# A nanobody against the helical face of a Shinella DUF982 protein

A tyrosine projects from a helix of the target, a DUF982 domain-containing protein from Shinella, amid small and hydrophobic side chains bordered by glutamates. The binder is a 121-residue nanobody, numbered sequentially along its chain rather than by an antibody scheme. Every structure here is a prediction, and every verdict on binding is computed from those structures, not measured.

Target sequence, possibly one domain of the protein: MPTTHWNRKLGILLPGALRPRFIEDIGNAMYVLAELWPVTYGKAYQRALAFCARALEGRGSAVRARLAFIAAAREARVQIVS

Starting design, the initial lead: DVQLQESGGGSVQAGGSLTLSCTASGLTGRILLSGWYRQAPGKERELIATIFVAGYIFYKDSVQGRFIITRDNTGDNTKSTVTLQMNRLKPEDTAVYYCNTLVGGTYERTWGQGTRVTVSS

Modelled complex:
Amino acid sequence: MPTTHWNRKLGILLPGALRPRFIEDIGNAMYVLAELWPVTYGKAYQRALAFCARALEGRGSAVRARLAFIAAAREARVQIVS
Amino acid sequence: DVQLQESGGGSVQAGGSLTLSCTASGLTGRILLSGWYRQAPGKERELIATIFVAGYIFYKDSVQGRFIITRDNTGDNTKSTVTLQMNRLKPEDTAVYYCNTLVGGTYERTWGQGTRVTVSS
């Protein structure tokens, strides 16, 4: 699949969730950032939105969007369980 | 400053259809997403549909198949219109419907003032 899909899914545990959520579609990653994320601020958060948006538009790297999402998770203290 | 204008609300009987519109003006950057939320009396506001940059779409399960979100950027990057076509309406769809937009650069969300939808049995 092209630049909107990660080769390996990324697991995260959102605050209050009983089970991990696994993400490999960048559209779903943007949904998680926009609607389920514990914060709506932060430099890594904004970069994750920007890189995911650019990847969805075909103007960016899926790999860089994944790395930016991971940095946003670390910033927000969202656990990664891949 | 980004401003949102909703329209299209009203009253219909169950089984009917309505089309909501949300026009964004004063855009300071690229729209990353636009969404429709609703709030029924005594309930929390809930997301029902989102359209992202590049046309990716998410629907809440309860409206999937009945509601259709679309975006029209008629070549003027200073304005954008997002519509929500609501079909096969049910009394449980009665709520105030809000549009919301996230714009890059500032990464601030802007909310509309809401438009009321009433579905009677």
């Amino acid at each position: 699949m092209p630049t909107t899909h990660w080769n390996r899914k990324l697991g995260i545990l959102l605050p209050g969730a009983l089970r991990p959520r696994f993400i490999e579609d960048i559209g779903n990653a943007m949904y998680v950032l926009a609607e389920l994320w514990p914060v709506t601020y932060g430099k890594a958060y904004q970069r994750a939105l920007a890189f995911c948006a650019r990847a969805l538009e075909g103007r960016g790297s899926a790999v860089r969007a994944r790395l930016a999402f991971i940095a946003a998770a670390r910033e927000a203290r969202v656990q990664i369980v891949s | 400053d980004v401003q949102l204008q909703e329209s299209g609300g009203g009253s219909v009987q169950a089984g009917g259809s309505l089309t909501l519109s949300c026009t964004a003006s004063g855009l300071t950057g690229r729209i990353l997403l636009s969404g429709w939320y609703r709030q029924a009396p005594g309930k929390e506001r809930e997301l029902i549909a989102t359209i992202f940059v590049a046309g990716y779409i998410f629907y809440k399960d309860s409206v999937q198949g009945r509601f259709i979100i679309t975006r029209d950027n008629t070549g003027d990057n200073t304005k954008s219109t997002v519509t929500l076509q609501m079909n096969r309406l049910k009394p449980e769809d009665t709520a105030v419907y809000y549009c919301n937009t996230l714009v890059g650069g500032t990464y601030e969300r802007t909310w509309g003032q809401g438009t009321r939808v009433t579905v009677s049995s």

Each design is made from the current lead and compared with it. Mutations always refer to the binder.

## CDR2 and the flanking salt bridges

If R30A/Y107D/R109M were made, binding would be expected to be severely compromised. In the lead, binder R30 and R109 form salt bridges with target E57 and E35, while binder Y107 packs against target Q46 and L49. The mutations remove both positive charges and replace a ring with an acid. No reliable pose emerges, and the blame cannot be divided.

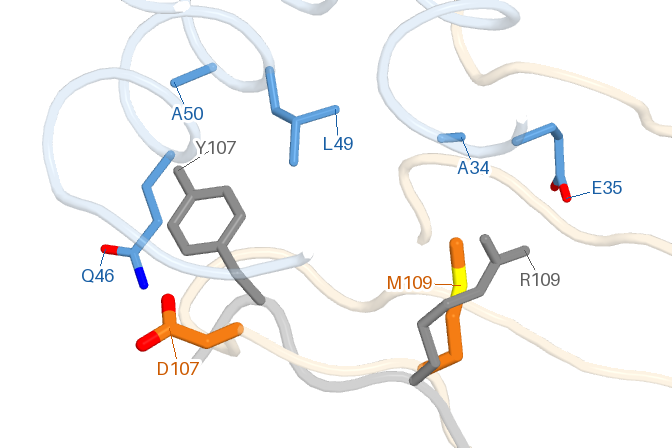
Y107D and R109M laid onto the lead's pose near target A34, E35, Q46 and L49, with old side chains gray, new ones orange and target residues blue. Only one of the repeated predictions is pictured each time, with dashes for its possible hydrogen bonds; only those that persist from model to model count as bonds in the text.

The predicted effect of F52T is that binding gets much weaker. The CDR2 phenylalanine lies against target M30 and Y31, whereas the threonine design cannot be placed with confidence. A short, polar side chain presumably covers too little of this hydrophobic patch.

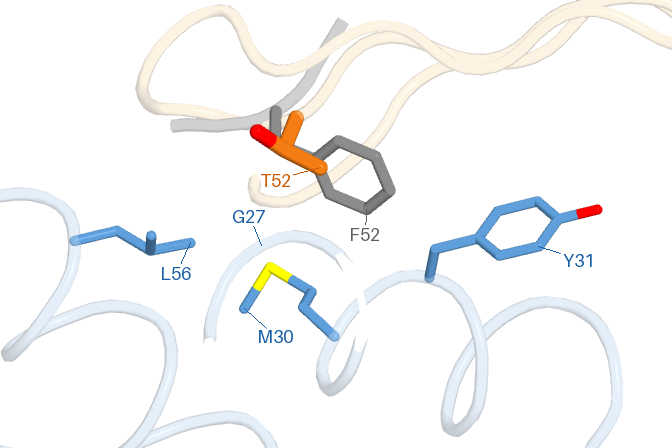
F52T beside target G27, M30, Y31 and L56.

The modelled interface after R30L is plausibly less stable. The CDR1 arginine both packs and pairs with target E57, although it also lies near the like charge of target R59. The leucine design has no dependable pose, but its decline suggests that the salt bridge outweighs the repulsion.

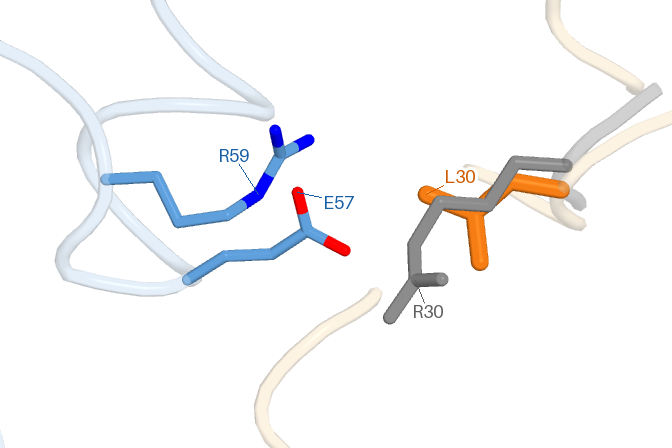
R30L beside target E57 and R59.

Here R30G/T50L/Y56R sharply lowers predicted binding. Glycine cannot pair with target E57, leucine replaces a threonine that grazes target E35, and arginine replaces a tyrosine that hydrogen-bonds to target T4 and packs against it and target L56. With the pose unresolved, any of these could contribute.

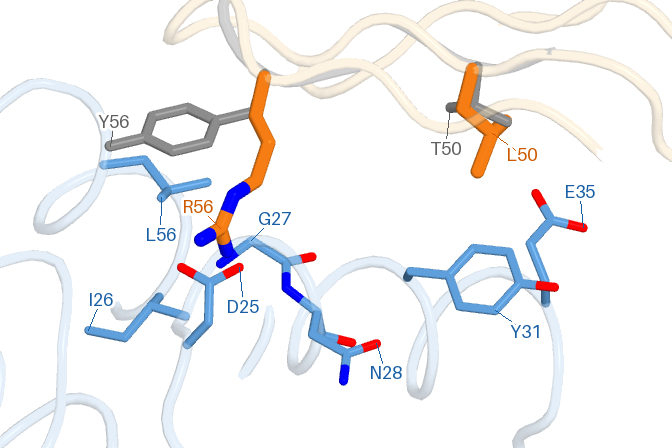
Y56R and T50L laid onto the lead's pose near target D25, Y31, E35 and L56.

Set against the current lead, F58L/Y107Q/R109M is predicted to underperform badly. It removes the rings that meet target Y31, Q46 and L49, along with the charge paired with target E35. The complex is too uncertain to show which loss matters most.

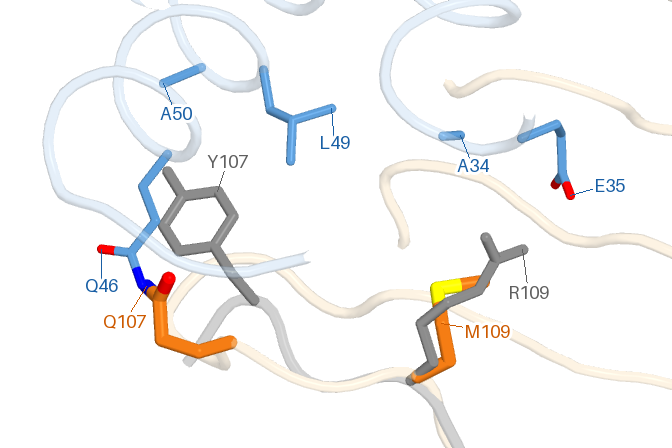
R109M and Y107Q laid onto the lead's pose near target A34, E35, Q46 and L49.

If F58Q were made, predicted binding would be compromised. Glutamine still packs against target Y31, and binder L33 gains contact with target A34. A flexible amide seems a poorer partner for the tyrosine than a flat aromatic ring.

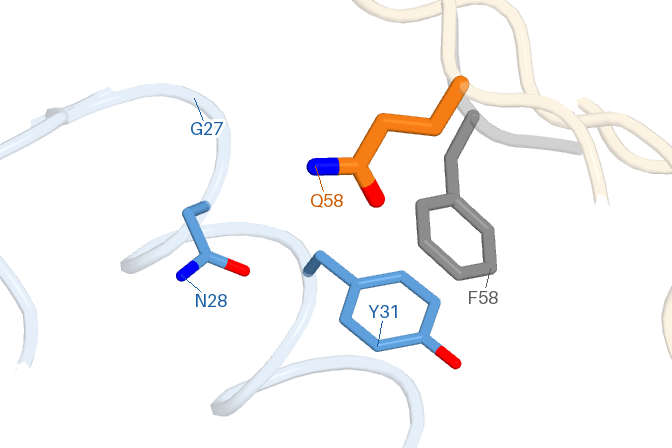
F58Q beside target G27, N28 and Y31.

The expected effect of R109H is that binding gets weaker. The CDR3 arginine hydrogen-bonds to the backbone of target A34 and forms a salt bridge with target E35, but histidine only brushes them. Shorter and mostly neutral, it apparently lacks the reach and charge for either role.

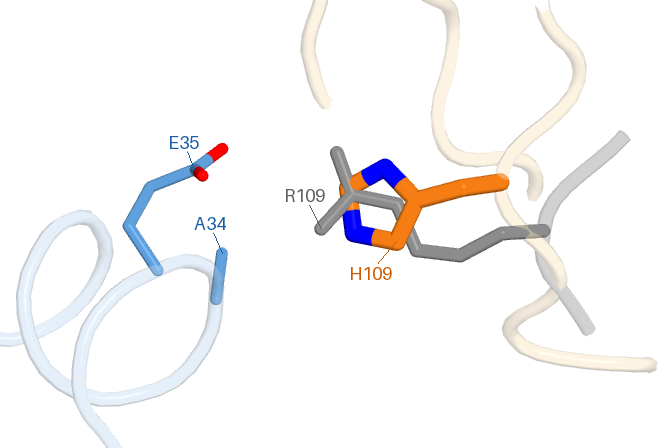
R109H beside target A34 and E35.

## The loops over the helical face

The modelled interface after L32V is plausibly less stable. The CDR1 leucine lightly touches target M30, L49 and A53. Valine packs against A53 alone, while binder Y107 loses its contact with target Q46. The longer leucine may help seat CDR3, despite its own faint contacts.

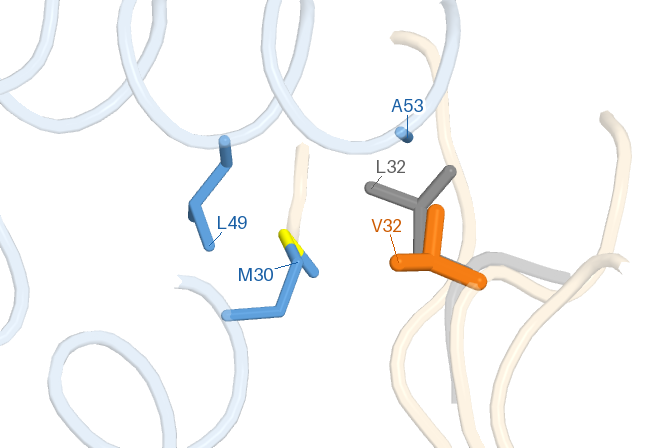
L32V beside target M30, L49 and A53.

Here Y56W/V103L/Y107F raises predicted binding, and the design becomes the current lead. Tryptophan gives up the tyrosine's contacts with target T4 and L56, instead hydrogen-bonding to target D25 and packing against target G27, N28 and Y31. Its broad indole offers both a flat surface and a hydrogen-bond donor. Binder F107 keeps the packing on target Q46 and L49, and position 103 makes no lasting contact before or after. Y56W is the most visible change, but no design isolates its contribution.

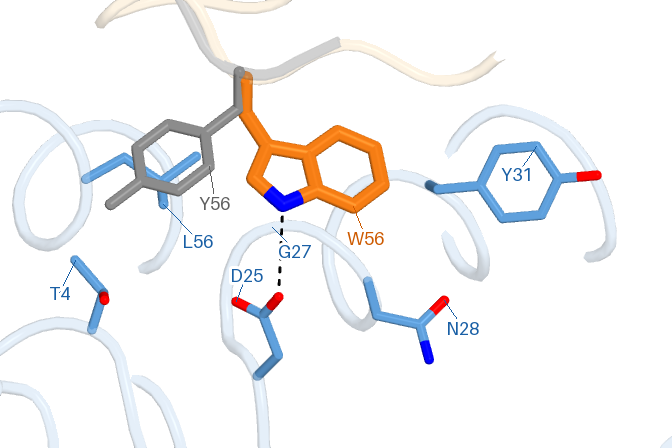
Y56W beside target T4, D25, G27, N28, Y31 and L56.

Next to this lead, F58L is predicted to underperform. Leucine remains in contact with target Y31, as glutamine did. Since both polar and aliphatic replacements fall short, the site seems to prefer the shape of the phenyl ring to hydrophobicity alone.

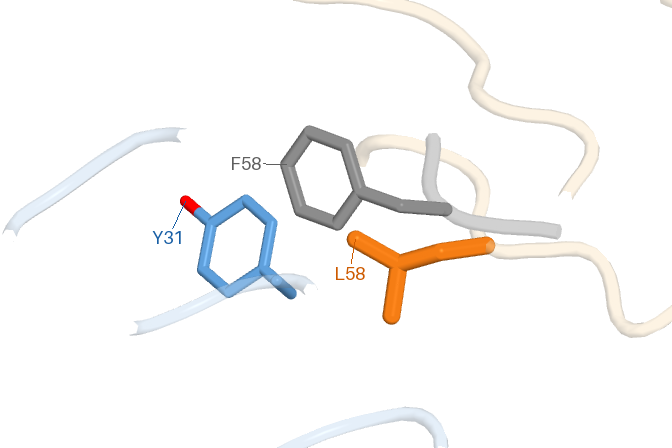
F58L beside target Y31.

If A54T/F58H/R109G were made, binding would be expected to suffer greatly. Threonine adds bulk where alanine meets target L56 and E57, histidine offers target Y31 a more polar ring, and glycine forfeits the salt bridge to target E35. No trustworthy pose is found, and the effects cannot be separated.

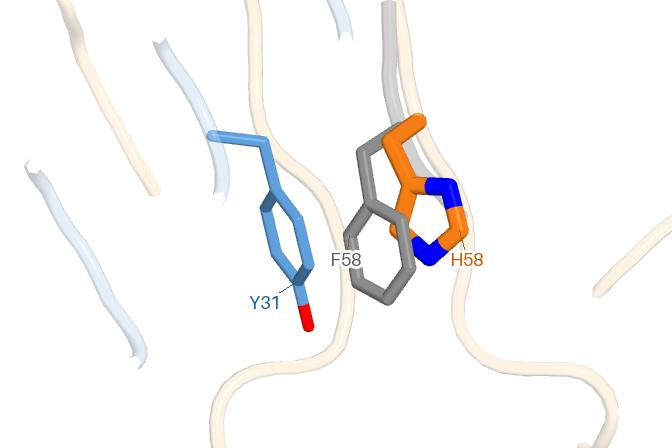
F58H laid onto the lead's pose beside target Y31.

The computed effect of L33M/F58I/F107L is that binding gets far weaker. Binder L33 only skims target A34 and E35, while the phenylalanines lie against target Y31, Q46 and L49. All the replacements are hydrophobic, yet the pose becomes uncertain. Losing the rings is a reasonable explanation, though the methionine may also contribute.

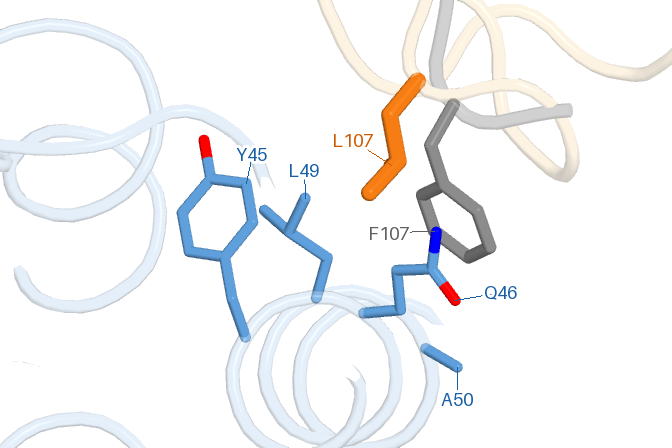
F107L beside target Y45, Q46, L49 and A50.

The modelled interface after F107H is plausibly much less stable. Histidine still packs against target Q46 and L49, although binder V53 loses contact with target L56. The contacts scarcely explain so large a fall; a smaller, more polar ring may cover the target's leucine poorly.

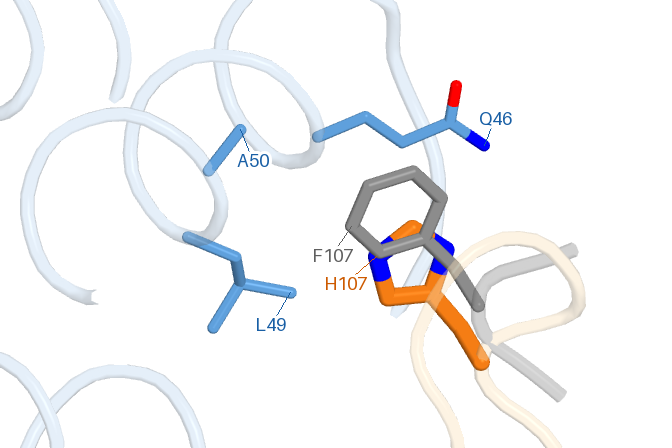
F107H beside target Q46, L49 and A50.

## The CDR2 turn and the CDR3 contacts

Here G55N raises predicted binding and is carried into the current lead. Neither glycine nor asparagine makes a steady contact with the target, so the contacts offer no explanation. An effect on the shape of CDR2 is possible but unproven.

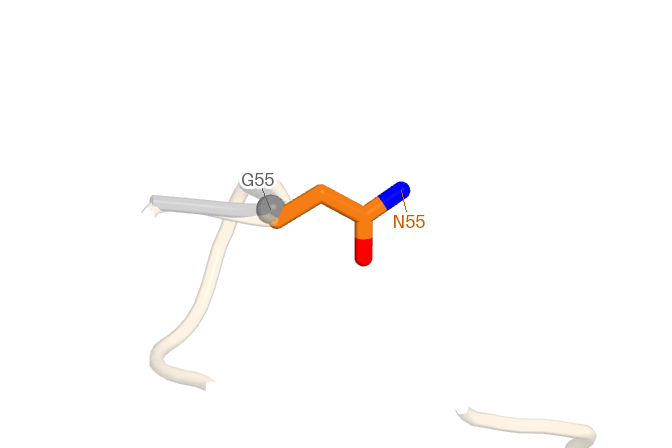
G55N, with no target residue near enough to be drawn.

Compared with the current lead, F52Y is predicted to perform better, and it too is retained. Tyrosine packs against target M30 and Y31 just as phenylalanine does. No new hydrogen bond appears, leaving the hydroxyl's benefit unexplained. Together with F52T, the result suggests that this position needs a large ring and can accommodate a polar tip.

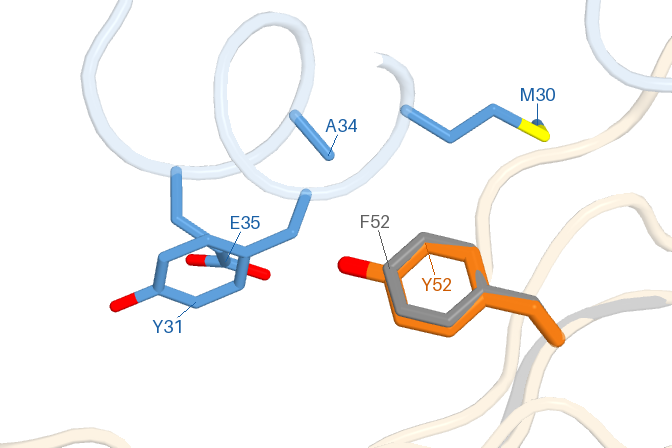
F52Y beside target M30, Y31, A34 and E35.

If F107G were made, predicted binding would be severely compromised. Glycine makes only glancing contact with target T40, Q46 and L49. Binder L32 gains packing against target M30 and L49, and the backbone of binder T106 hydrogen-bonds to target Q46, but these adjustments apparently cannot replace the ring.

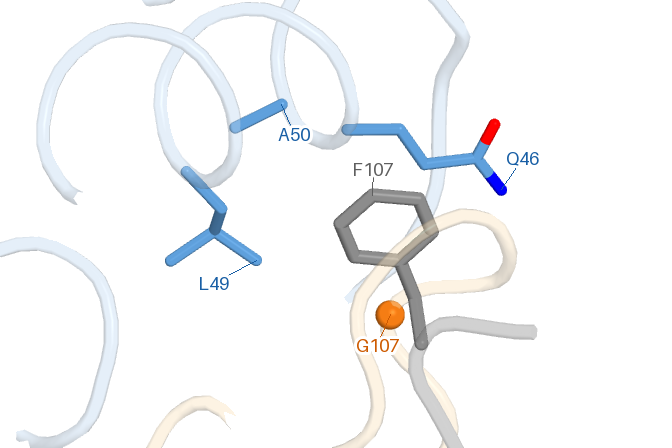
F107G beside target Q46, L49 and A50.

The predicted effect of L32S/F58M/R109K is that binding gets much weaker. Serine replaces the leucine near target M30, L49 and A53, and methionine replaces the ring against target Y31. Lysine keeps a positive charge for target E35 but lacks arginine's broad hydrogen-bonding group. The binder cannot be reliably placed, and lysine's own effect remains unknown.

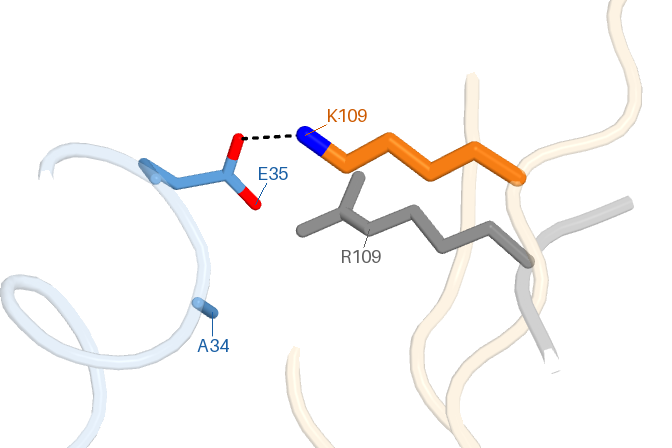
R109K beside target A34 and E35.

## The assembled interface

The best design carries F52Y/G55N/Y56W/V103L/Y107F. Its predicted binding is far better than that of the starting design, and its interface is modelled with confidence.

Final sequence: DVQLQESGGGSVQAGGSLTLSCTASGLTGRILLSGWYRQAPGKERELIATIYVANWIFYKDSVQGRFIITRDNTGDNTKSTVTLQMNRLKPEDTAVYYCNTLLGGTFERTWGQGTRVTVSS

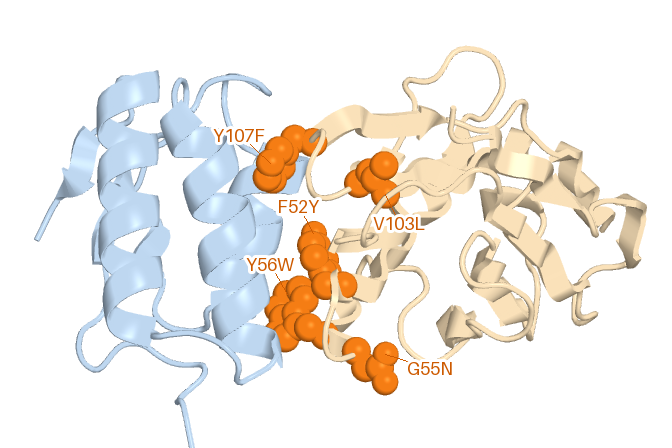
The final complex, with the target pale blue, the binder pale orange and side chains that differ from the start as orange spheres.

## What the target wants from a binder

The predictions favor aromatic side chains around target Y31: tyrosine at binder position 52, which also covers target M30, and phenylalanine at 58. Tryptophan at 56 joins them and hydrogen-bonds to target D25, though its advantage is seen only alongside other mutations. Target Q46 and L49 appear to want a large, mostly nonpolar ring at binder position 107, either phenylalanine or tyrosine.

At the acidic edges, the models favor arginine at binder positions 30 and 109, paired with target E57 and E35. Leucine is preferred to valine at binder position 32, and asparagine to glycine at 55, although neither makes strong contact. Binder Y37, L47, V53, A54 and L102 complete the modelled interface, but none is varied alone.

The changes to avoid, on these predictions, are removing the arginine charges and exchanging the rings for smaller or more flexible side chains, even when the replacement still touches the same target residues.